# Shaping a minibinder against recombination endonuclease VII

The target was recombination endonuclease VII from Pseudonocardiaceae, possibly just one domain of it.

Target sequence: MTAPAAKVCTHCGLLKPMSEFYRRESSRDGRRGVCAVCTRRAAAIRHQVTRDAARNRRYVTRYGITADDVDELRAAQRYRCALCGRHEDRLPLGLMVDHDHHSGTVRALLCHSCNAGLGHFRESTETLHAAIAYLARGDELLAITETEKN

Starting design: VDLSEVDGMSLERAEDFIEDQYYRMKFEGDSPEDIVETLFSIVEDYYEAARASGSDGALYAFRQLMDVVIERLKELLQ

Predicted structure:
């Protein structure tokens, strides 16, 4: 008894050779009713949905905000670090969530360098102001030294 | 995984890529050993790309990506 050379895919409605349907032992003709192309497309859609759910769970677990909230922050910041202004395309790691360690509240998205930099200064505005003044004084000391050599 | 596939990815995209590969391989019925090897390979490749780019955050990225891998491996081995 010979198997049919082709059959119609129940999803796309196109007539296709039997070789374009994956094997299924439980089927009457030993083949799935949906063609391989449609089968792979449906699998890709299911995979994408599962990945999106995983991404969202990651943000909710880590920061208490949704992946959509993060995407809204990125757009609101025009895809730039909220501190240094560099665009995410120029950042090796991209943008990352910054949150207040005390309250747990998300503040903004920063590049790694700015986020780590705040941590090194223990997020102290007093210390950050002192650092600004220190750098400005360094230029004055160099100028004074060069004048005295003359 | 080819280094060129992960080069230039943000950390968020690399995390998403790991999730994508995990669920794709799981759906396709790949062996747990192949899944483990693939996920660790992605983390290693990303770390090397970040380090080669001069990023100070390569170790931070490694830690974040390994956290994702570990959570997926816990699920896989249940």

The 78-residue binder began with helix 1 against a basic stretch of the target, forming salt bridges to the target's Arg51, Arg55, Arg58 and Arg62. Binder Tyr46, Ser55 and Ala61 rested on the target's Pro92–Leu93 loop, and binder Tyr60 on target Met96 and His112. All structures and binding changes came from a structure prediction model, not from measurement.

Each variant was made from the baseline, the best design up to that point, and compared with it. Mutations always refer to the binder.

## Helix 1 and the preceding loop

Ser10Thr, Phe27Ala and Ser41Ala together were predicted to impair binding severely, and the model could not place the binder reliably. Phe27 had packed against target Ala43 and Arg46, while Ser10 only grazed the target and Ser41 made no consistent contact. Losing the aromatic ring may have mattered, but that change was not isolated.

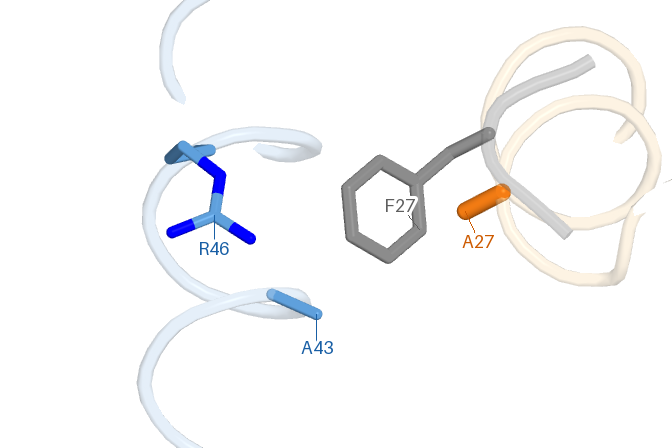
Phe27Ala overlaid on the baseline pose near target Ala43 and Arg46, with the old side chain gray, the new one orange and target residues blue. The close-ups each come from a single predicted structure, whose polar contacts are dashed; the text follows the consensus of the predictions, so the two can differ.

With Glu15Gln, Asp20Ala and Phe27Tyr, predicted binding was weaker. Gln15 and Ala20 still touched target Arg58 and Arg51, respectively, but the salt bridges from both positions disappeared. Tyr27 kept the old ring's contacts and added target His47, apparently too little to offset the lost charge pairing.

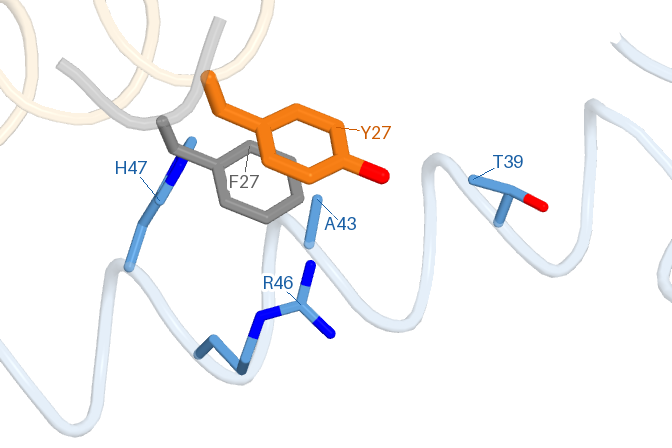
Phe27Tyr beside target Ala43, Arg46 and His47.

Asp16Met was predicted to strengthen binding and became the baseline. A salt bridge to target Arg58 gave way to packing against target His47 and Arg55, surfaces that suit a long, flexible nonpolar side chain. The binder also shifted: its Met9 reached target Arg40 and its Phe17 met target Tyr22 and Thr39, while its Glu19 and Tyr23 left target Ala54 and Thr50. The gain may have owed much to this new seating.

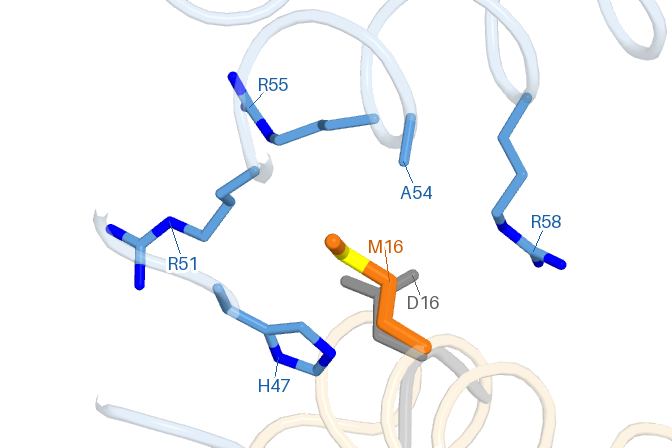
Asp16Met near target His47, Arg55 and Arg58, with the old binder overlaid on the new pose.

Ser10Thr alone left predicted binding essentially unchanged and was not kept. Serine had skimmed the target's Pro92–Gly94 loop, whereas threonine, with its extra methyl group, packed against Leu93 and Gly94 there.

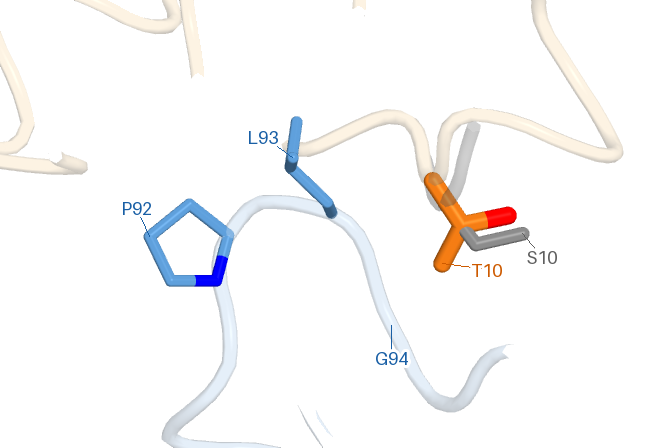
Ser10Thr beside target Pro92, Leu93 and Gly94.

## Helices 2 and 3

Ala50Leu was predicted to diminish binding. Unlike alanine, leucine packed against target Pro92 and Leu93, but the binder moved and lost the contacts its Met9 and Phe17 had gained. Binder Asp20 returned to target Arg51, as in the starting design. The added bulk seemed to buy local contact at the expense of the wider fit.

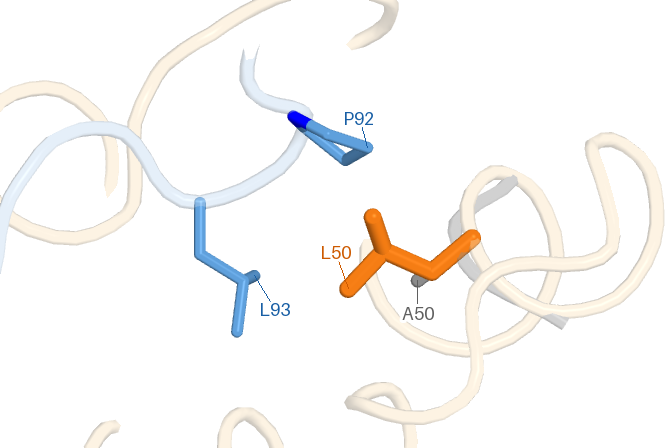
Ala50Leu near target Pro92 and Leu93, with the old binder overlaid on the new pose.

Predicted binding was far weaker with Tyr60Ala. Alanine could not replace the ring's packing against target Met96 and His112. The pose shifted, costing contacts that included the backbone hydrogen bond from binder Leu11 to target Leu93, which suggested that the tyrosine steadied more than its immediate surroundings.

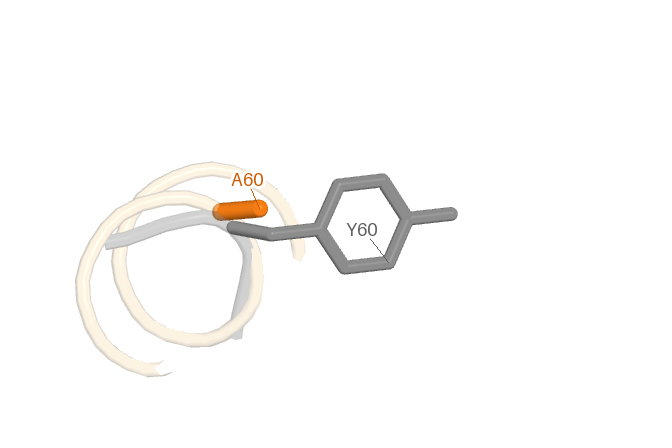
Tyr60Ala, with the old binder overlaid on the new pose and no target residue close enough to draw.

## Acidic residues across the interface

Combining Met16Glu, Glu37Tyr and Asp56Val was predicted to weaken binding greatly, leaving no dependable pose. The mutations put a charge at the methionine's packing site and removed the carboxylates through which Glu37 paired with target Arg23 and Asp56 hydrogen-bonded to target Ser113. Their separate costs could not be resolved.

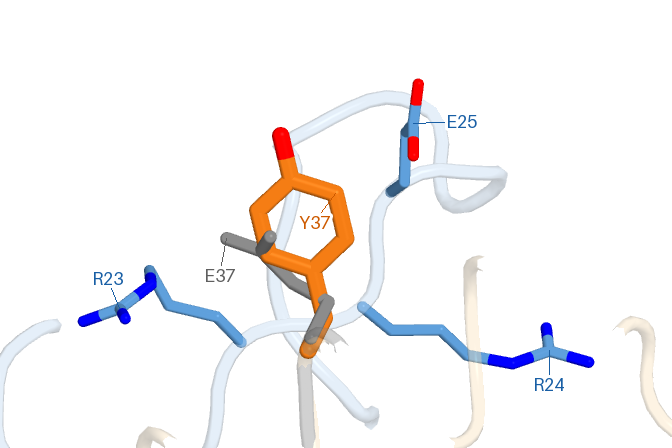
Glu37Tyr overlaid on the baseline pose near target Arg23, Arg24 and Glu25.

For Glu12Gln, Asp20Gln and Glu44Gln, predicted binding was much weaker, and the docking became uncertain. In the baseline these acids formed salt bridges with target Arg55, Arg46 and Arg23, respectively. Glutamine can hydrogen-bond but carries no charge, so the combined loss of attraction was a likely cause.

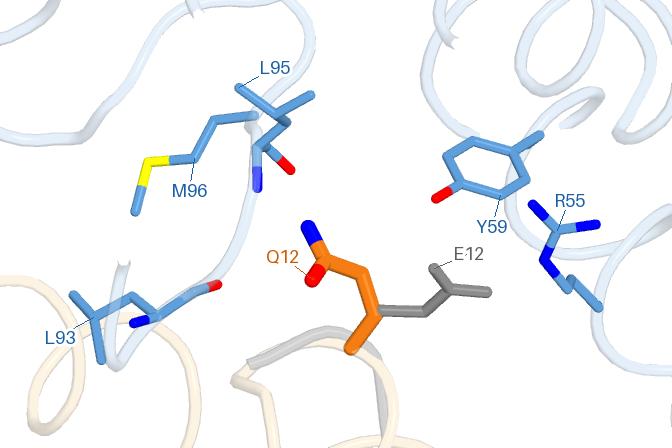
Glu12Gln overlaid on the baseline pose near target Arg55, Tyr59 and Leu93.

Glu12Ser, Glu19Lys and Asp30Pro were predicted to impair binding heavily, with no trustworthy complex emerging. Glu12 had engaged target Arg55 and Tyr59, Glu19 had paired with target Arg58, and Asp30 with target Arg24 and Arg32. Repulsion from lysine or loop strain from proline could have compounded the loss of these acids.

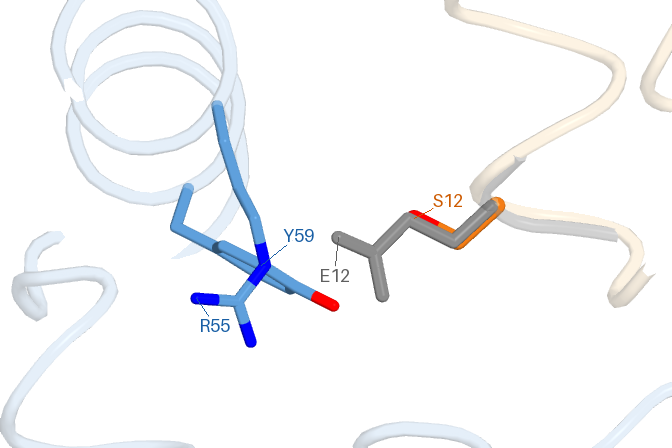
Glu12Ser overlaid on the baseline pose near target Arg55 and Tyr59.

## The target's Pro92–Gly94 loop

Ser10Thr, Ser55Val and Gln64Met were predicted to boost binding, and all three were carried forward. Thr10 again packed against target Leu93 and Gly94. Val55 added target Leu93 to serine's contact with Pro92, a good match for a small hydrophobic side chain. Position 64 had brushed target Arg62 and now also grazed Tyr63. Ser10Thr had been neutral alone, so the gain probably involved one or both of the other mutations.

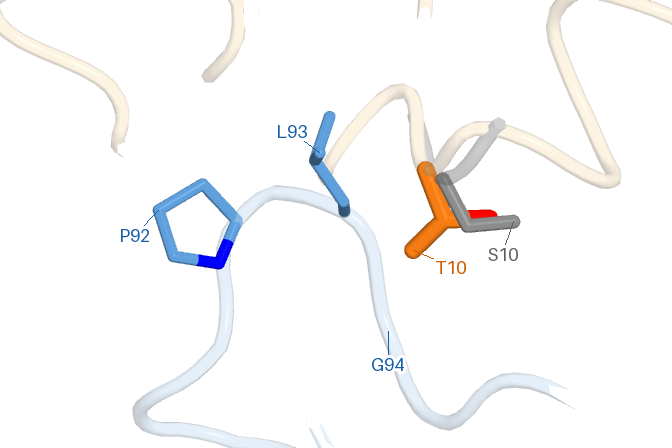
Ser10Thr with target Pro92, Leu93 and Gly94.

## The target-facing sides of helices 1 and 2

Glu19Arg made predicted binding far weaker, and no convincing pose was found. The glutamate had formed salt bridges with target Arg57 and Arg58, so an arginine there presumably turned attraction into repulsion.

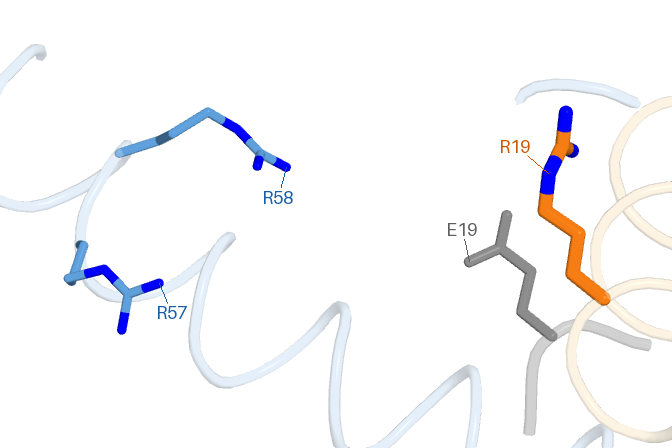
Glu19Arg near target Arg57 and Arg58.

Phe17Gln was predicted to diminish binding sharply, leaving the binder's placement unresolved. The ring had nestled against target Tyr22, Thr39, Arg40 and Ala43. A smaller, polar amide probably could not cover that surface as well.

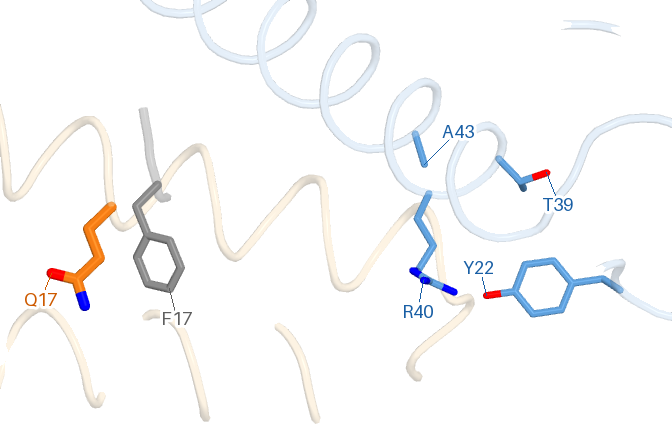
Phe17Gln near target Tyr22, Thr39, Arg40 and Ala43.

With Glu44Tyr, predicted binding was much weaker. The salt bridge to target Arg23 vanished, and tyrosine found no lasting partner. The binder shifted, its Asp20 returning to target Arg51 while its Met9 and Met16 left target Arg40 and His47. The charge pair had apparently helped hold helix 2 in place.

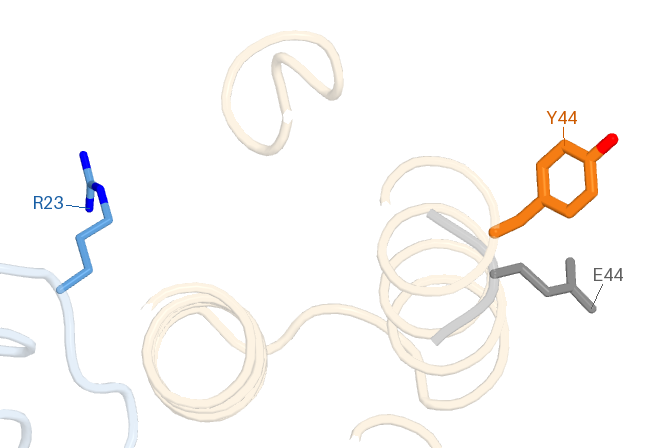
Glu44Tyr beside target Arg23.

Thr38Glu was predicted to weaken binding greatly. Threonine had hydrogen-bonded to the backbone of target Arg23 and both packed against and hydrogen-bonded to target Arg32. Glutamate held none of these contacts, and the binder slid much as it had with Glu44Tyr. Despite the nearby arginines, the site seemed to need a compact hydrogen-bonding residue more than a charge.

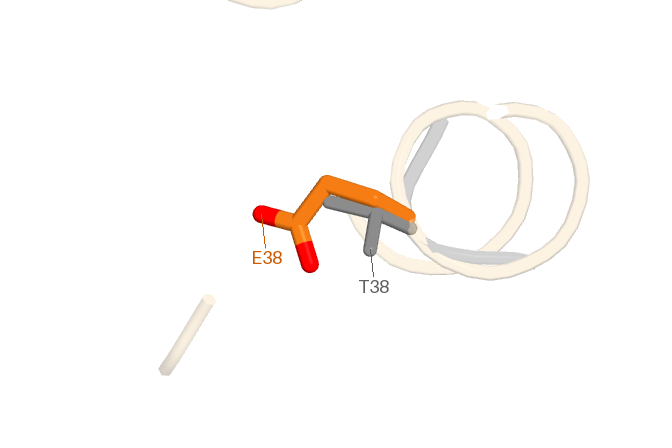
Thr38Glu, with the old binder overlaid on the new pose and no target residue within drawing range.

Phe17Glu was predicted to impair binding severely, and the model did not settle on a reliable complex. An acid did not compensate for the ring's packing, even with target Arg40 close by. Together with Phe17Gln, this pointed to a need for nonpolar bulk.

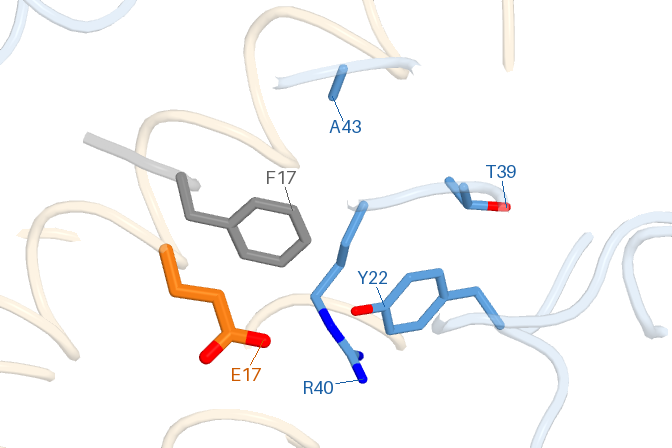
Phe17Glu near target Tyr22, Thr39, Arg40 and Ala43.

Glu19Asp was predicted to improve binding and was kept. The shorter acid retained the salt bridge to target Arg58, gave up the one to Arg57 and packed against target Ala54. Elsewhere, binder Asp45 lost its salt bridge to target Arg40, and binder Arg72 came close to the like-charged target Arg58. A snugger fit was possible, but the contacts did not clearly explain the gain.

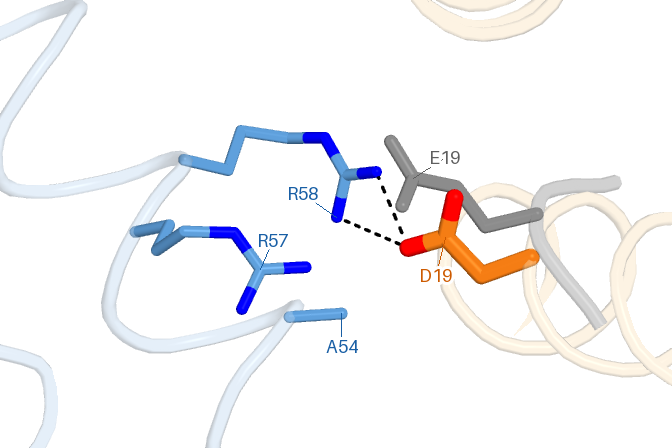
Glu19Asp beside target Ala54, Arg57 and Arg58.

## The full interface

The best design carried Ser10Thr, Asp16Met, Glu19Asp, Ser55Val and Gln64Met. Its interface was modelled confidently, and its predicted binding was far stronger than the starting design's.

Final design: VDLSEVDGMTLERAEMFIDDQYYRMKFEGDSPEDIVETLFSIVEDYYEAARASGVDGALYAFRMLMDVVIERLKELLQ

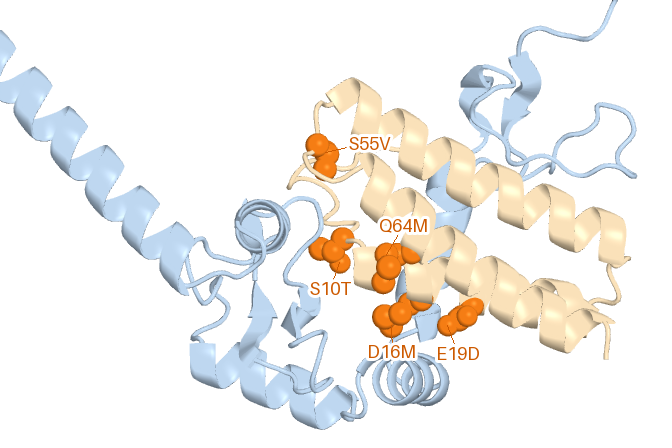
The final complex, with the target pale blue, the binder pale orange and side chains that differ from the start as orange spheres.

The predictions favored a binder that combined acids facing the target's arginines with well-placed nonpolar packing. Binder position 19 did best with aspartate opposite target Arg58, and position 44 preferred glutamate to tyrosine opposite target Arg23. Acids at binder positions 12, 15, 20, 30, 37 and 56 also made polar contacts, though they were changed only in combinations.

Packing rested on binder Met16 against target His47 and Arg55, binder Phe17 against the patch around target Tyr22, and binder Tyr60 against target Met96 and His112. Binder Thr38 supplied short-reach hydrogen bonds, and binder Val55 plausibly helped at the target's Pro92–Leu93 loop.

The predictions argued against a positive charge at binder position 19, polar replacements at 17, extra bulk at 50, trimming the ring at 60 and removing several acids at once. Nearby arginines did not make every site suitable for an acid: positions 16, 17 and 38 each fared better with an uncharged side chain that fitted the local surface.